Q: Which surface of the target, a DUF4411 family protein from Alteromonas, does this 87-residue minibinder cover?

A: It lies across helices and loops that offer hydrophobic and aromatic side chains, with charged ones around them. All structures and binding effects here come from computation, and none is an experimental result.

Q: The target sequence is MDANTFIEAKELYYPFDIVPEYWDWLVYQGSLQNLKVPVEIYTEINGANQDKKYHDELAKWARTVDVKSNLVLDEELDYGLVNTVITQGYVASPTEADLLKMGRDPFLIAYALTDPQNITVVTTEASKPTKKGANRHVPDVCKHFGVQCCNTFSLVRSLGFSTNWKKSV

The binder, which carries every mutation, starts as MSEITAREMERFFALARQIFGFPFRRFERRFLRLERRYRRARRRGRADGLVFLSELLLLVSEEFGPDGTNPEAYEDFREAVRRFLSR

Modelled complex:
């Protein structure tokens, strides 16, 4: 999952005060090995990067033991795969501005590229095939590598979230 | 794949440190974590300077940004990265 899948969920679709069941369900799916957040992306949501974000509900949830132990993917990533995603999926000779624009998306895609038939990338980005270089969207880069890609709504439907999910397990 | 020498690593740290005007323990811990991962990858023959600098650029941008207390130091840091990427 990319960082925006959590931020949009908190702000728009599943606020902690309205649908707390969603956030427990994410941890449960992580415990089943169905869902992971790469450690490089986890640092974007846990509040460690900015003092003002340290106290928000998403950052507090992210720092829980259950999230760290069940949802965070702390496998050592092959830097060669990350380089391949950057240089062959986005732009062959990236500038520092290009790297900033790509953010941590190349790391997310590189994790899926270790097993592209069985790992699906989850992103809020929509396909925009006319975008080029560092401006390419995650779904379009995933297509280039034969990596499966979906959005949060497809994830929720595929894994079967409901507000009563605890009763059905 | 370009490797980062020990001298280049020290230079990148020094440039990034100037941006804050005084040390932030959070930045230093995060930088040291990146450096340790790079050294581990280097021992395995899998280090990559492009990938390391991608993460370092994001770290510096998140902790300080272009509109921080020392925008000239931030631009100097970005220029040093640009030079490395163009060699």
């Amino acid at each position: 999952m990319d960082a925006n899948t959590f931020i949009e969920a908190k702000e728009l679709y599943y606020p902690f005060d309205i649908v707390p069941e969603y956030w427990d369900w994410l941890v449960y799916q992580g415990s089943l090995q169905n869902l992971k957040v790469p450690v490089e992306i986890y640092t974007e949501i846990n509040g460690a990067n900015q003092d003002k974000k340290y106290h928000d509900e998403l950052a507090k949830w992210a720092r829980t033991v259950d999230v760290k132990s069940n949802l965070v993917l702390d496998e050592e990533l092959d830097y060669g795969l990350v380089n391949t995603v950057i240089t062959q999926g986005y732009v062959a000779s990236p500038t520092e501005a290009d790297l900033l624009k790509m953010g941590r998306d190349p790391f997310l895609i590189a994790y899926a590229l270790t097993d592209p038939q069985n790992i699906t990338v989850v992103t809020t980005e929509a396909s925009k095939p006319t975008k080029k270089g560092a401006n390419r969207h995650v779904p379009d880069v995933c297509k280039h590598f034969g990596v499966q890609c979906c959005n949060t709504f497809s994830l929720v439907r595929s894994l079967g979230f409901s507000t009563n999910w605890k009763k059905s397990v | 794949m370009s490797e980062i020498t020990a001298r280049e690593m020290e230079r990148f740290f020094a440039l990034a440190r100037q941006i804050f005007g005084f040390p932030f323990r959070r930045f230093e811990r995060r930088f040291l974590r990146l450096e340790r991962r790079y050294r581990r990858a280097r021992r395995r023959g899998r280090a990559d300077g492009l990938v390391f600098l991608s993460e370092l650029l994001l770290l510096v941008s998140e902790e300080f940004g272009p509109d921080g207390t020392n925008p000239e130091a931030y631009e100097d840091f970005r220029e040093a990265v640009r030079r490395f990427l163009s060699r």

If Leu58Asp were adopted, would it be worth keeping?

A: No, predicted binding declines sharply. Leu58, in binder helix 3, rests against target Leu100, Gly103 and Arg104, whereas the mutant has no reliable docked position. Burying a carboxylate there probably costs more than the nearby arginine can repay.

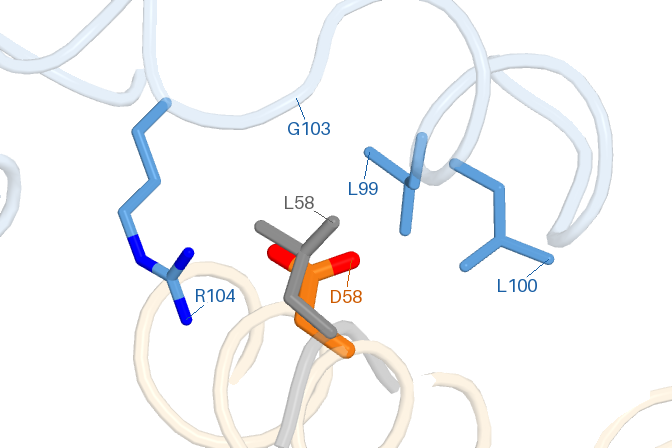
Leu58Asp is overlaid on the earlier pose near target Leu100, Gly103 and Arg104, with the old side chain gray, the new one orange and target residues blue. These views use one predicted model apiece and draw its polar contacts as dashes; the text counts only contacts that most of the models share.

Q: Do Arg46Trp, Leu50Met and Tyr74Ser together improve binding?

A: No, they make predicted binding worse. Binder loop residue 46 trades a salt bridge to target Asp78 for packing against Tyr79, Gly80 and Asn83. Met50 reaches target Ile86 but leaves Leu99, and Ser74 loses a faint contact with target Leu100. The blame cannot be divided.

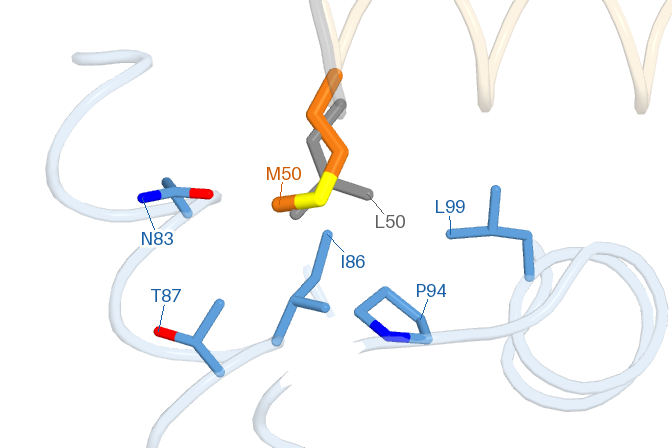
Leu50Met is shown with target Ile86, Pro94 and Leu99.

Q: Would Phe84Ala outcompete the working design?

A: Plausibly not; they look evenly matched in the model. Neither side chain at this helix 4 position steadily touches the target, which may explain the tolerance. The starting sequence stays.

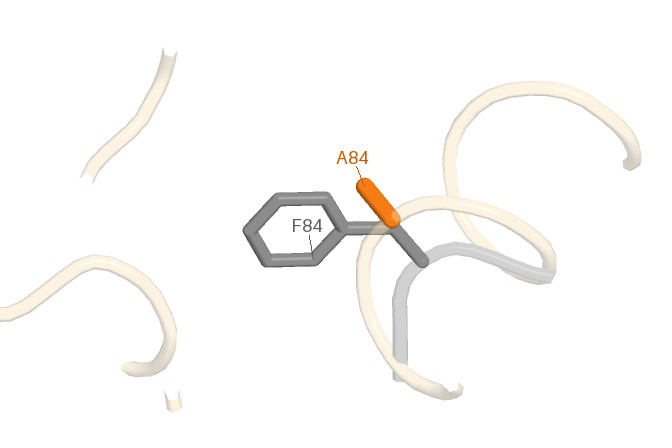
Phe84Ala is shown with no target residue close enough to draw.

Q: True or false: Leu50Ile changes binding very little.

A: True, as predicted. Leu50 in helix 3 sits against target Pro94 and Leu99, while isoleucine only grazes those, Asn83 and Ile86. Staying hydrophobic may be enough, but nothing is gained, so leucine stays.

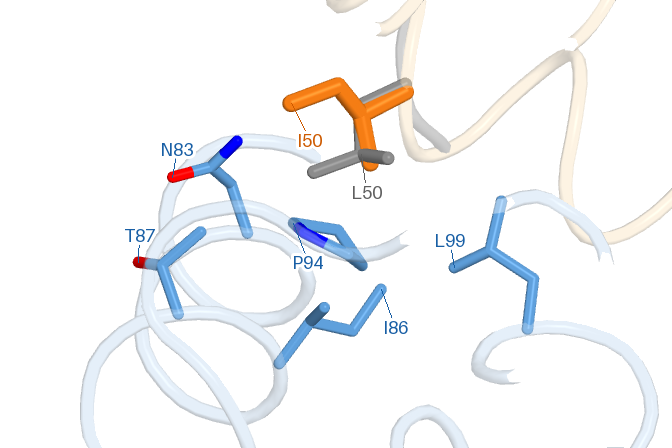
Leu50Ile is shown with target Asn83, Ile86, Pro94 and Leu99.

Q: What does Ser54Tyr do to affinity?

A: It reduces predicted affinity. Ser54 in helix 3 touches target Leu99. Tyrosine adds target Ile86, Pro106 and Phe107 and a hydrogen bond to the Gly103 backbone, but binder Leu50 and Ala41 lose their packing. The ring probably wedges its neighbors away.

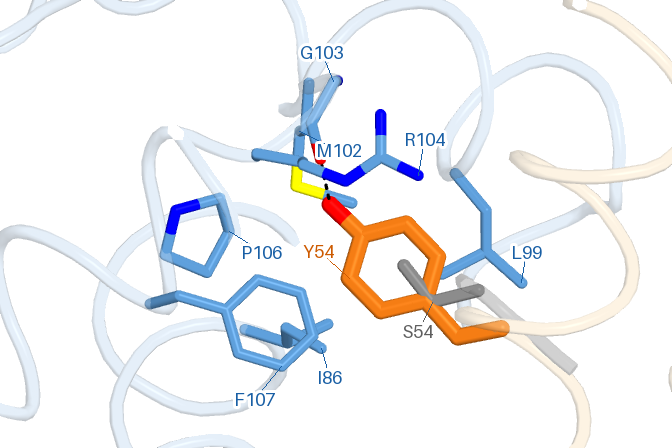
Ser54Tyr is shown with target Ile86, Leu99, Gly103 and Phe107.

Q: Do Arg37His, Tyr38Phe and Arg44Lys help or hurt?

A: Neither, by prediction, so they are set aside. In binder helix 2, His37 loses the salt bridge to target Glu40, Phe38 loses a light touch on target Tyr79, and Lys44 preserves the bridge to target Glu76. The Glu40 pairing seems dispensable here.

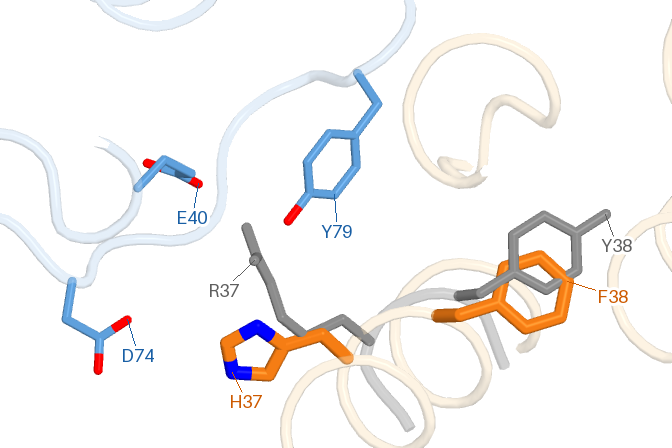
Arg37His and Tyr38Phe are shown with target Glu40, Asp74 and Tyr79.

Q: Would Arg44Tyr, Val51Gln and Val81Lys be worth keeping?

A: No, predicted binding falls steeply, and no dependable complex emerges. Arg44 ordinarily pairs with target Glu76, Val51 nestles among target Tyr79, Val82, Asn83 and Phe107, and Val81 touches target Glu96. A polar amide in that largely nonpolar pocket is one suspect, but the mutations are not separated.

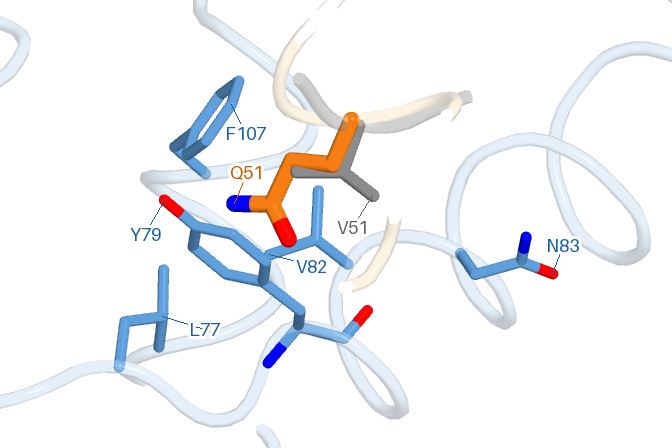
Val51Gln is overlaid on the earlier pose near target Tyr79, Val82 and Phe107.

Q: Does Asp48Ser improve binding?

A: Yes, predicted binding improves, and this becomes the working design. In the loop before helix 3, serine keeps aspartate's hydrogen bond to target Asn83 while giving up packing on Tyr79. Binder Met1 and Arg40 gain contacts with target Gly80 and Glu76, respectively. Shedding a negative charge near the target's acidic loop may be the benefit.

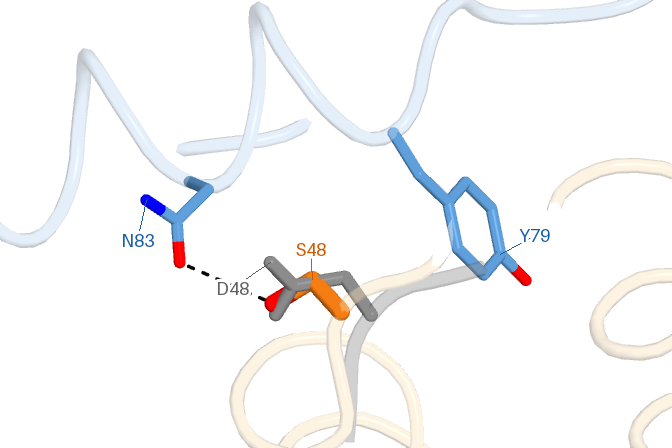
Asp48Ser is shown with target Tyr79 and Asn83.

Q: Would a mutant with Pro23Ala, Phe27Tyr and Glu35Arg outcompete the working design?

A: Plausibly not; the prediction is about even. These loop and helix 2 positions have no lasting target contact before or after. Binder Arg26 loses its hydrogen bond to the backbone of target Ala48 at little apparent cost.

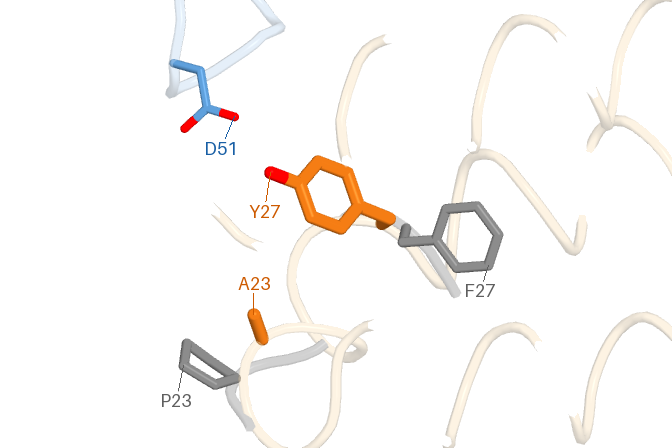
Phe27Tyr and Pro23Ala are shown with target Asp51.

Q: True or false: Ala6Glu, Phe27Tyr and Glu55Gln change binding very little.

A: True in the model, and none is kept. Binder positions 6 and 27 stay off the interface. In helix 3, Gln55 still lies against target Phe107, removes a like-charge approach to target Glu40 and hydrogen-bonds to target Tyr79. That looks favorable, yet the combination gains nothing clear.

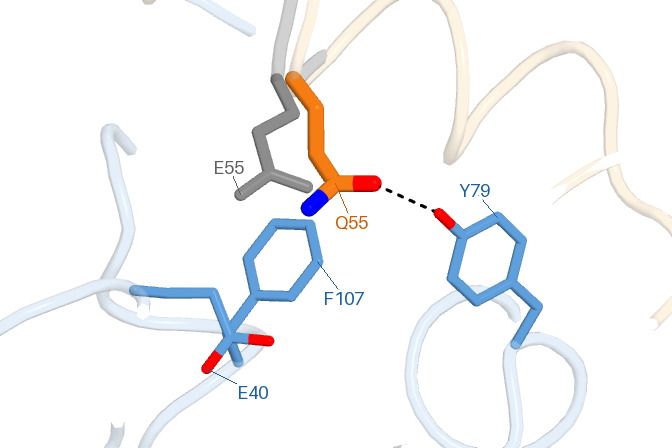
Glu55Gln is shown with target Glu40, Tyr79 and Phe107.

Q: What do Arg30Phe, Val51Ser and Leu59Gln do to affinity?

A: They lower computed affinity. Phe30 removes a positive charge near target Arg104, and position 59 remains marginal. Ser51 hydrogen-bonds to the target backbone at Tyr79 and Asn83 but loses Phe107, while binder Ser48 loses its bond to Asn83. A less well filled pocket is a possible cause.

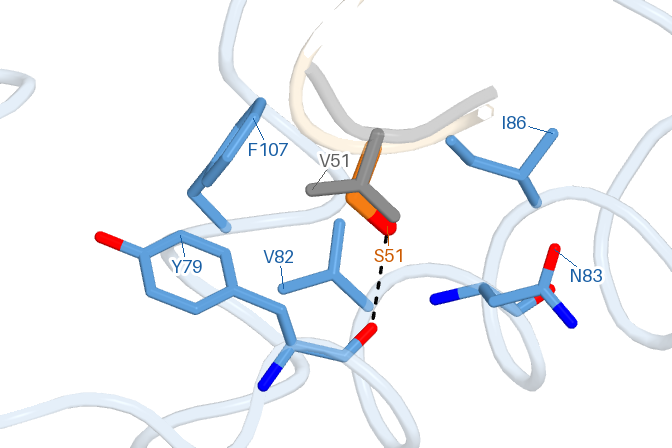
Val51Ser is shown with target Tyr79, Val82, Asn83 and Phe107.

Q: Does Arg40His help or hurt?

A: Neither, according to the prediction. This helix 2 residue still touches target Glu76, with a hydrogen bond replacing the salt bridge. Either polar partner seems adequate, and arginine stays.

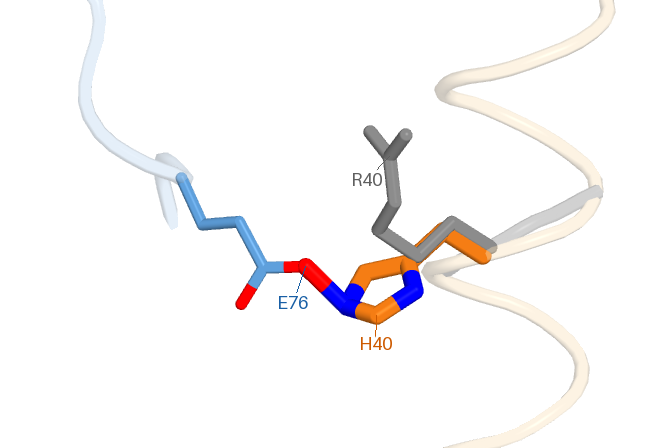
Arg40His is shown with target Glu76.

Q: If Val51Ile, Leu58Glu and Arg78Val were adopted, would they be worth keeping?

A: No, predicted binding is far weaker, with no trustworthy pose. The mutations enlarge the residue beside target Tyr79, put an acid by target Leu100 and remove a salt bridge to target Glu96. Glu58 is the likeliest cause given the aspartate result, though it is not isolated.

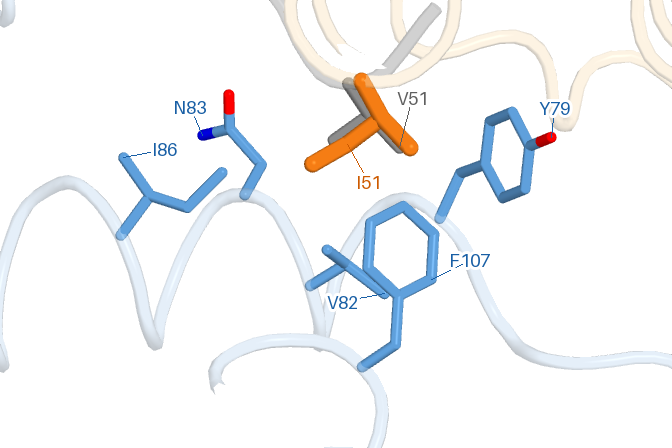
Val51Ile is overlaid on the earlier pose near target Tyr79, Val82 and Phe107.

Q: Do Arg46Tyr, Pro66Lys and Arg78Ser improve binding?

A: No, modelled binding worsens. Tyr46 gives up the salt bridge to target Asp78, and Ser78 in helix 4 offers target Glu96 only a hydrogen bond in place of a bridge and packing. Lys66 merely brushes target Asn49 and Gln50. The lost charge pairs plausibly account for the decline.

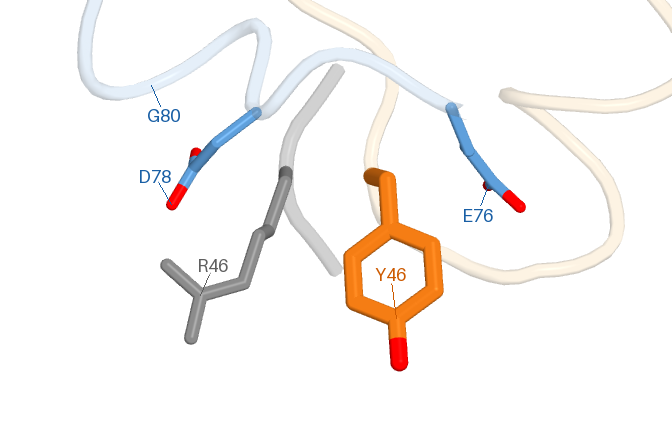
Arg46Tyr is shown with target Glu76, Asp78 and Gly80.

Q: Would Ser54Pro outcompete the working design?

A: No, it is predicted to lose heavily. Proline still touches target Leu99, so the local contact explains little. It lacks a backbone amide hydrogen and probably distorts helix 3, which carries much of the interface.

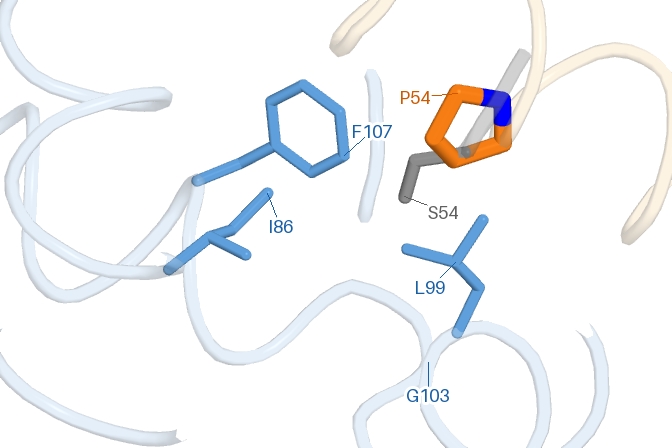
Ser54Pro is shown with target Leu99, Gly103 and Phe107.

Q: True or false: Arg26Ile, Arg37Tyr and Leu50Arg change binding very little.

A: False; predicted binding deteriorates greatly. Ile26 and Tyr37 forfeit salt bridges to target Asp51 and Glu40, respectively. Arg50 hydrogen-bonds to target Asn83 but abandons Ile86 and Leu99. Lost charge pairs and a charge on a greasy patch could both contribute.

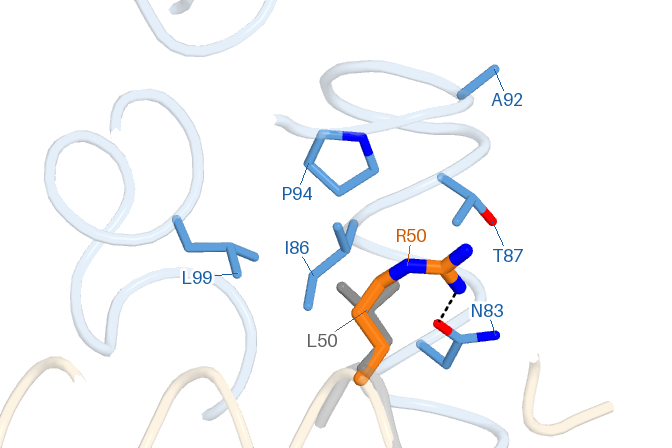
Leu50Arg is shown with target Asn83, Ile86, Pro94 and Leu99.

Q: What does Val51Phe do to affinity?

A: It leaves predicted affinity about where it is, so valine stays. The ring keeps target Tyr79, Val82 and Phe107, exchanging Asn83 for Glu40. The pocket apparently accommodates a larger hydrophobe without rewarding it.

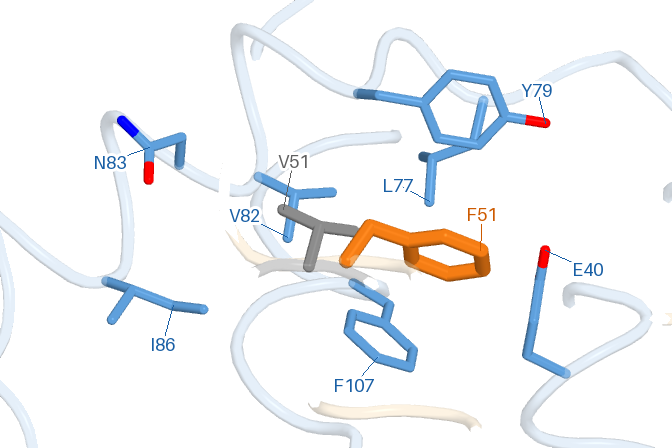
Val51Phe is shown with target Glu40, Tyr79, Val82 and Phe107.

Q: Do Gln18Glu, Glu55Gln and Glu72Gln help or hurt?

A: They help in the prediction and join the working design. Binder positions 18 and 72 have no steady target contact. Gln55 stays against target Phe107 without the repulsion from Glu40, and binder Arg37 gains a salt bridge to target Asp74. Less negative charge may suit this surface, but Glu55Gln also appears in a neutral mutant, so it cannot take sole credit.

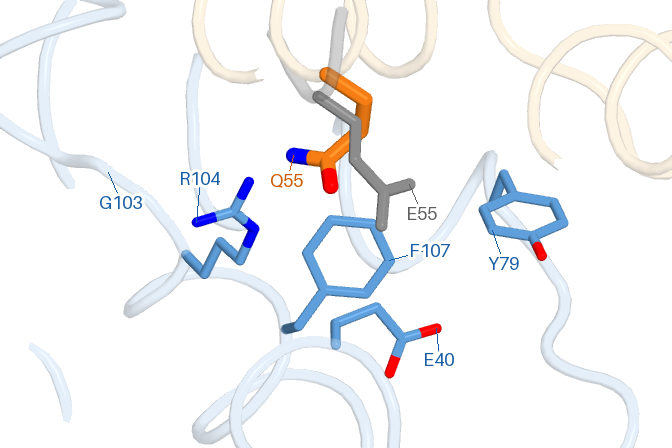
Glu55Gln is shown with target Glu40, Tyr79 and Phe107.

Q: Which design is best overall?

A: The one carrying Gln18Glu, Asp48Ser, Glu55Gln and Glu72Gln. It has a confidently modelled interface and is predicted to bind better than the start.

Its sequence is MSEITAREMERFFALAREIFGFPFRRFERRFLRLERRYRRARRRGRASGLVFLSQLLLLVSEEFGPDGTNPQAYEDFREAVRRFLSR

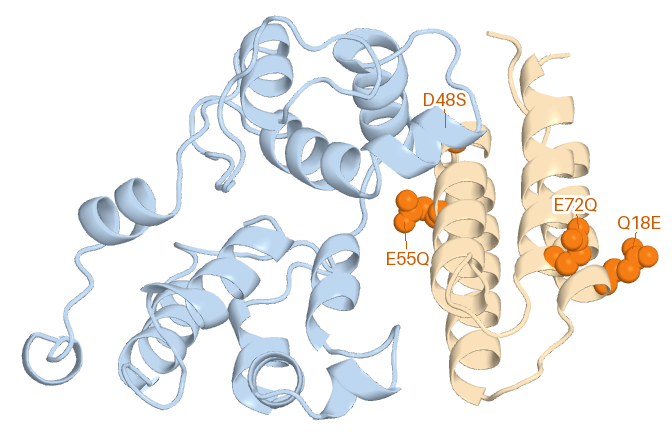
The final complex has the target in pale blue, the binder in pale orange and the side chains that differ from the start as orange spheres.

Q: What does this target want from a binder?

A: The predictions favor an intact helix 3 with a hydrophobic face: Leu50 against target Pro94 and Leu99, valine or phenylalanine at 51 among target Tyr79, Val82 and Phe107, and Leu58 beside target Leu100. They prefer small serine at 54 and a neutral hydrogen-bonding residue at 48 for target Asn83, and they accept glutamine at 55.

Around that core, they favor keeping binder Arg26, Arg46 and Arg78 facing target Asp51, the Glu76 and Asp78 loop, and Glu96, respectively, although that evidence comes from combined mutations. They argue against an acid at 58, against proline or tyrosine at 54 and, less certainly, against polar residues at 50 and 51.